Student: The target is a DUF2288 domain-containing protein from Burkholderiales.

Target sequence: MSKLQLTATDILRSRLNQETARLPFAELFRHFAAGSVVLVADGLDLVEVAVQFSQDNKTQVAQWMESGKIARASDQDAQKWVDQAQELWAVVVSPWVLVQENKASA

Starting minibinder: SEEERERIDMFFDGWREIIKEFQEYFDEFLEEIKGSDSPSDALAVVKFLRELFLKRQEEFFAENLQ

Tutor: Every structure and every shift in binding we discuss is a computed prediction, with no measurement behind it.

Student: What does R5V do to the binder?

Tutor: Arg5, in the binder's first helix, has no steady contact with the target. The change is computed to be strongly unfavorable, and the mutant has no reliable placement on the target. The contacts don't explain this. Valine suits helices less well than arginine, which might contribute. The starting design remains our reference.

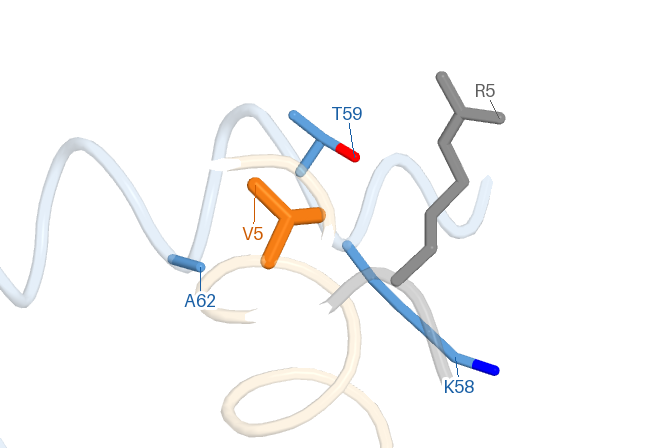
R5V near target Lys58, Thr59 and Ala62, with the old side chain gray, the new one orange and target residues blue. Throughout, dashed lines are the polar contacts of just the one model drawn; a bond that most other predictions lack is treated as absent in the text.

Student: And L49V, in the second helix?

Tutor: Leu49 rests against the target's Ala33. This mutant is predicted to bind better and becomes the reference. Val49 still touches Ala33, while the binder's Leu30 now reaches that alanine too and its Glu31 forms a salt bridge with target Arg30. A shorter side chain may let the neighboring helix settle closer.

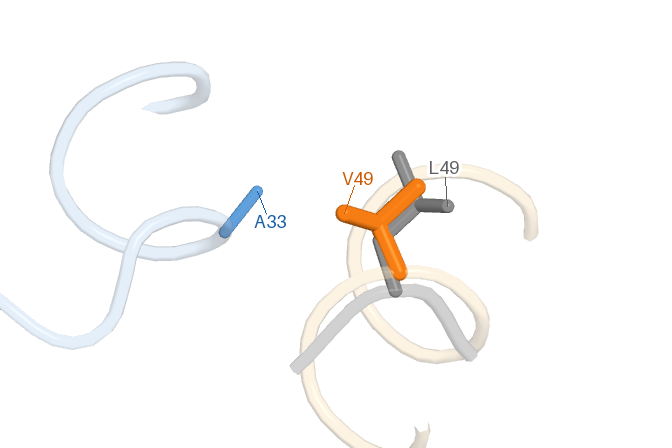
L49V beside target Ala33.

Student: What about I8V/W15Q?

Tutor: In the first helix, Ile8 lies against target Lys58 and Ala62. Trp15 hydrogen-bonds to the backbone of target Gly35 and packs against Val38, Met65, Arg72 and Trp96. The pair scores far below the reference, with no dependable bound structure. Losing the broad indole ring is a plausible cause, but this mutant cannot separate the two changes.

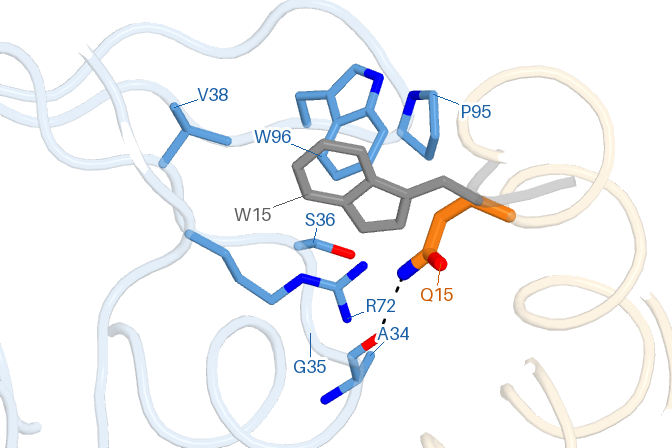
W15Q among target Ala34, Gly35, Ser36, Val38, Arg72, Pro95 and Trp96.

Student: How does I19N fare?

Tutor: Ile19, one turn beyond Trp15, nestles against target Gly35, Ser36, Pro95 and Trp96. Asparagine is predicted to weaken binding greatly, and the binder's position becomes uncertain. The proline and tryptophan rings probably need a nonpolar partner, whereas a buried amide would give up water without good replacement hydrogen bonds.

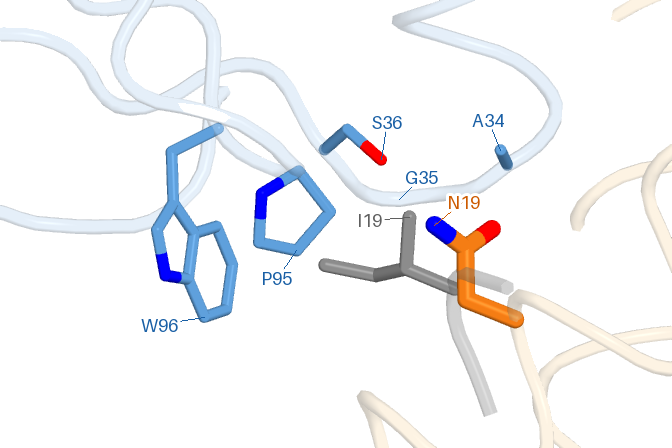
I19N with target Ala34, Gly35, Ser36, Pro95 and Trp96.

Student: Suppose we take I8V/Q23S.

Tutor: Ile8 has its contacts with target Lys58 and Ala62, while Gln23 only grazes target His31, Ala34 and Pro95. The mutant is predicted to bind much worse, again without a trustworthy arrangement. I8V has now appeared in two poor mutants, so reduced packing there is a suspect, though serine could also destabilize the helix.

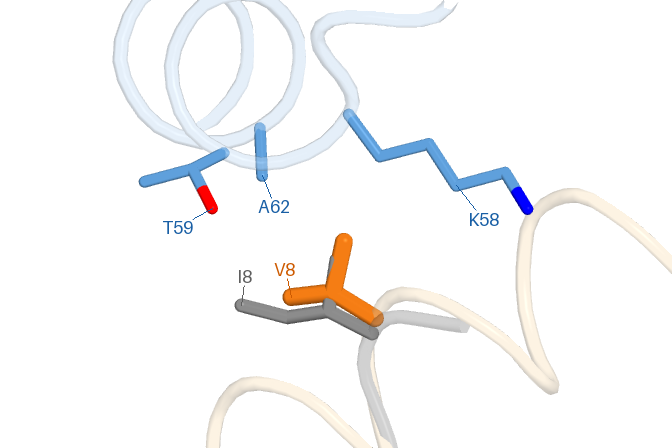
I8V near target Lys58, Thr59 and Ala62.

Student: What happens with I8R/D9G/L30A?

Tutor: Next to Ile8, Asp9 makes only a glancing contact with target Lys58 in this reference. Leu30 leans on target Arg30 and Ala33. Together the changes are computed to be very unfavorable, and no clear binding mode emerges. Arginine brings positive charge near Lys58, glycine tends to loosen a helix, and alanine offers less packing surface. Any of these could be responsible.

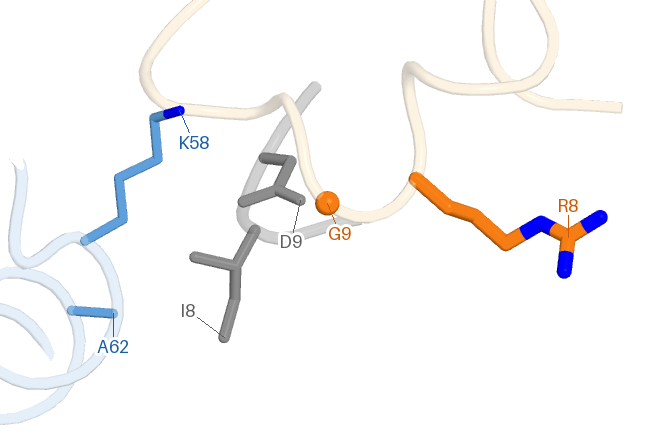
I8R and D9G with target Lys58 and Ala62.

Student: And D9A/R50H/Q57M?

Tutor: Asp9 just brushes target Lys58. In the second helix, Arg50 packs against target Phe32 and Ser74, hydrogen-bonds to the Ala73 backbone and forms a salt bridge with Asp75. Gln57 hydrogen-bonds to target Arg72. This combination is predicted to strengthen binding greatly, so it is the new reference.

Ala9 now packs against Lys58. His50 sits against Phe32 and Ala33 and hydrogen-bonds to Asp75. Met57 hardly reaches Arg72, but the binder's Phe53 gains contact with it, while Leu30 leaves Ala33. A compact histidine may fit well here while still satisfying the aspartate, and alanine favors a helix, but no single change can claim the gain.

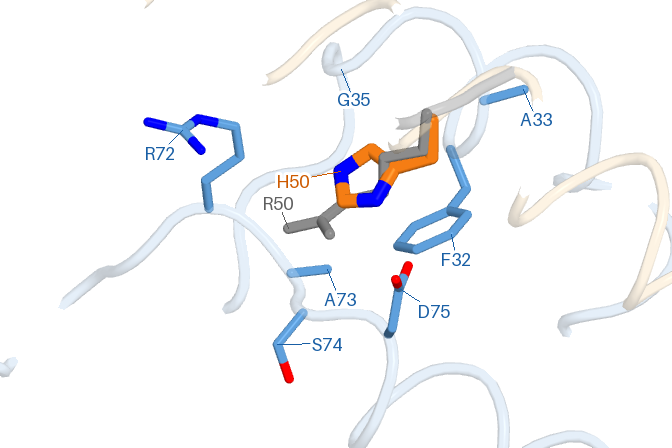
R50H among target Phe32, Ala33, Gly35, Arg72, Ala73, Ser74 and Asp75.

Student: What does W15Q do by itself?

Tutor: Trp15 still bonds to the target's Gly35 backbone and lies against Val38, Met65, Arg72 and Trp96. The mutant scores far below the reference. Gln15 hydrogen-bonds to Arg72 and touches Trp96, but gives up the rest. Nearby, the binder's Phe11 loses target Met65 and its Phe12 loses Ala62. This isolates the cost of replacing tryptophan: a new hydrogen bond apparently cannot make up for the ring's packing.

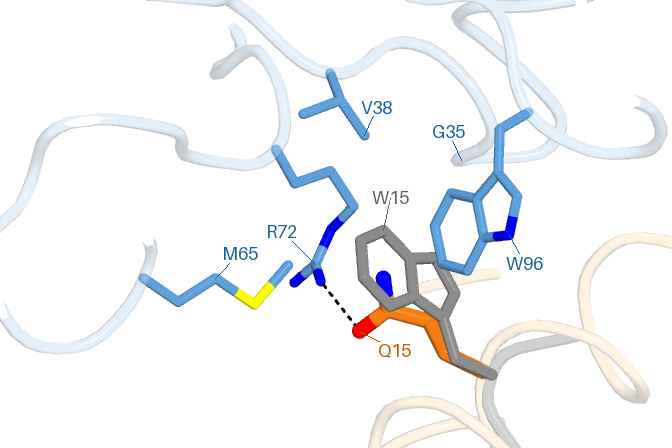
W15Q with target Gly35, Val38, Met65, Arg72 and Trp96.

Student: How about K47I?

Tutor: Lys47, in the second helix, lies along target Asp75 and hydrogen-bonds to Gln79. With isoleucine, predicted binding is much weaker. Ile47 makes no lasting target contact, and far away the binder's Ile8 and Phe12 lose target Lys58. This polar patch seems to suit a long side chain with a charged tip, which may also help hold the whole binder in register.

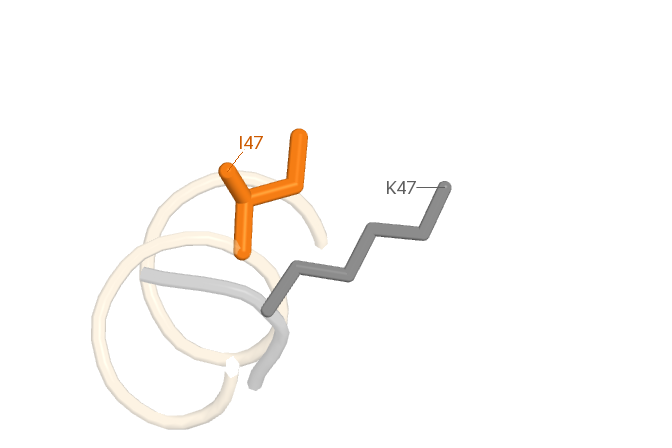
K47I, with no target residue close enough to be drawn.

Student: What comes of P39E/V46A?

Tutor: Pro39, at the start of the second helix, is barely in contact with target Phe29 and Val82. Val46 packs against target Phe29, Phe32 and Ala33. The pair is computed to be favorable and is carried forward as the reference.

Glu39 now rests on Phe29, and Ala46 keeps only Phe29. The binder's Phe26 gains packing against target Phe29, Arg30 and Ala33, although its Leu30 and Glu31 let go of Arg30 and its Leu43 leaves Ala78. Perhaps the smaller alanine makes room for Phe26, but the glutamate could matter as well.

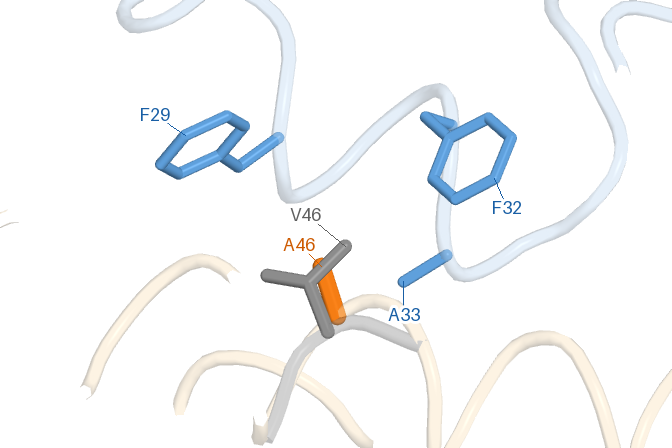
V46A with target Phe29, Phe32 and Ala33.

Student: What about I8V/H50R?

Tutor: Ile8 touches target Lys58 and Ala62. His50 packs against target Phe32 and Ala33, has a backbone hydrogen bond with Ala33, and bonds to Asp75. The mutant is predicted to bind far worse.

Val8 keeps Ala62 but loses Lys58. Arg50 restores the salt bridge with Asp75 and the bond to Ala73, yet sits near the like charge of target Arg72. The binder's Trp15 also loses its bond to Gly35, and Phe12 leaves Ala62 and Met65. Either change might unseat the first helix, so a recovered salt bridge is no guarantee of improvement.

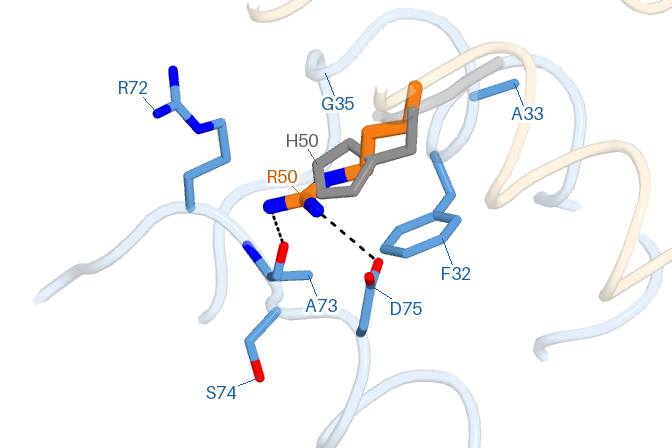
H50R among target Phe32, Ala33, Gly35, Arg72, Ala73, Ser74 and Asp75.

Student: And A9K?

Tutor: Ala9 sits against target Lys58. Lysine here is computed to be highly unfavorable. Lys9 still touches Lys58, but the salt bridge from the binder's Asp13 to that residue disappears. Since aspartate and alanine both occur at position 9 in well-placed designs, the likely problem is added positive charge beside the target's lysine.

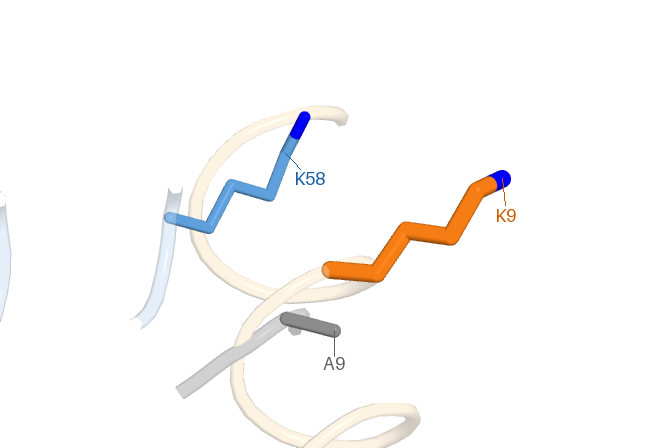
A9K beside target Lys58.

Student: Where does W15Q/R16K/H50R land?

Tutor: Trp15 occupies its site around target Gly35, Met65 and Trp96, and His50 lies by Phe32, Ala33 and Asp75. Arg16 forms a salt bridge with target Asp56 and packs against Pro95 and Trp96, close to the like charge of Lys58. The mutant scores far below the reference.

Gln15 again holds only Arg72 and Trp96, Lys16 keeps only Pro95, and Arg50 pairs with Asp75. W15Q was very costly alone and may be explanation enough, so we learn little about the other two.

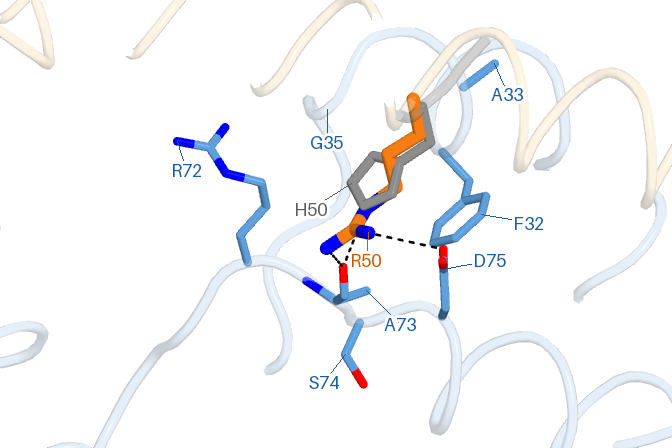
H50R with target Phe32, Ala33, Gly35, Arg72, Ala73, Ser74 and Asp75.

Student: What is the result of I8V/R16K/F53M?

Tutor: Ile8 contacts target Lys58 and Ala62, and Arg16 contacts Asp56, Pro95 and Trp96. Phe53, in the second helix, covers target Ala34, Gly35 and Arg72. These changes are predicted to weaken binding sharply.

Lys16 retains the salt bridge and the packing. Val8 trades Lys58 for Met65, Met53 touches only Ala34, and the binder's Phe11 and Phe12 both lose Met65. Reduced packing at positions 8 and 53 looks the likelier cause, though none of the three is isolated.

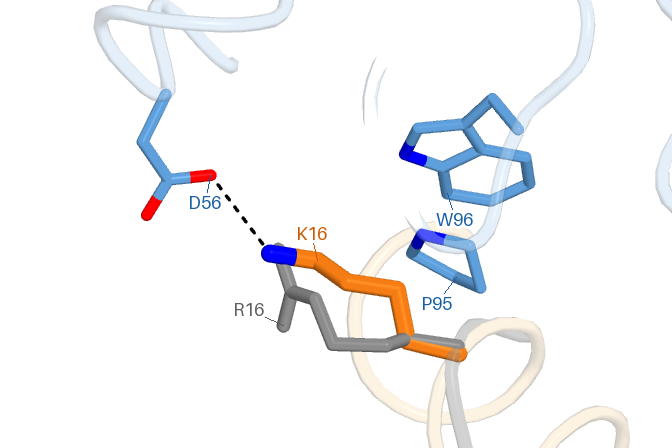
R16K with target Asp56, Pro95 and Trp96.

Student: How does E4A compare?

Tutor: Glu4, near the binder's N-terminus, lies close to the like charge of target Glu66. Predicted binding is essentially unchanged, and the reference stays. Ala4 has no persistent target contact. The repulsion was probably mild, as charges at an exposed edge are screened by water.

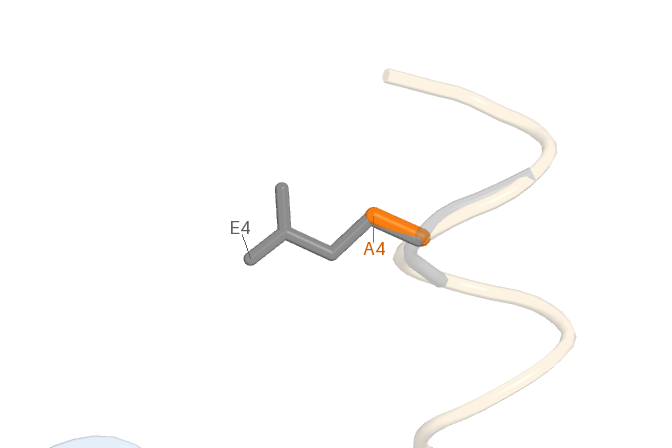
E4A, with no target residue near enough to be drawn.

Student: And I8N/A42T?

Tutor: Ile8 packs against target Lys58 and Ala62, and Ala42, in the second helix, against target Phe29. This mutant is predicted to bind worse. Thr42 keeps Phe29, but Asn8 holds only Lys58, and the binder's Phe11 loses Met65 while Phe12 loses Ala62. A polar amide may fit this packing site poorly, though threonine could share the blame.

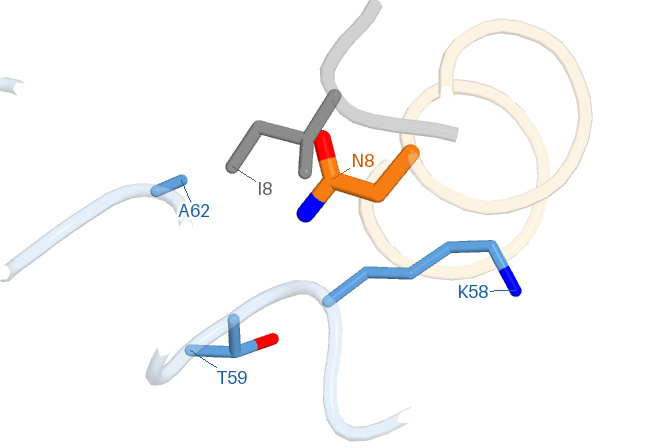
I8N near target Lys58, Thr59 and Ala62.

Student: Which design is best overall?

Tutor: The one carrying D9A/P39E/V46A/L49V/R50H/Q57M. It is predicted to bind far better than the starting design, with a confidently modelled interface.

Final sequence: SEEERERIAMFFDGWREIIKEFQEYFDEFLEEIKGSDSESDALAVAKFVHELFLKRMEEFFAENLQ

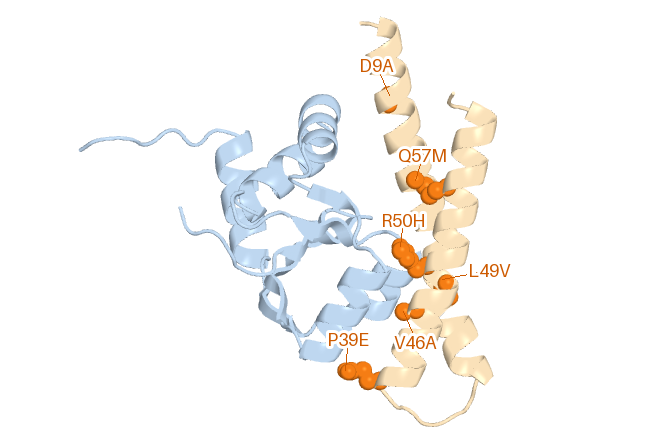
The final complex, with the target pale blue, the binder pale orange and side chains that differ from the start as orange spheres.

Student: So what does this target want from a binder?

Tutor: The predictions favor large nonpolar side chains on the first helix, most clearly Trp15 and Ile19 around the target's Gly35 and Trp96. Ile8, Phe11 and Phe12 cover the target helix bearing Lys58, Ala62 and Met65. Every mutant replacing Ile8 scores lower, though each has other changes too. Asp13 and Arg16 supply opposite charges for target Lys58 and Asp56.

On the second helix, they favor Lys47 by target Asp75 and Gln79, and the smaller Val49 against Ala33. His50, Ala46 and Glu39 belong to favorable combinations, as does Ala9, but lack individual evidence. The binder's Phe26 and Phe53 provide aromatic cover around target Phe29 and Ala34, respectively.

The predictions argue against small polar replacements at binder positions 15 and 19, positive charge at 9, isoleucine at 47 and, for reasons the contacts leave open, valine at 5.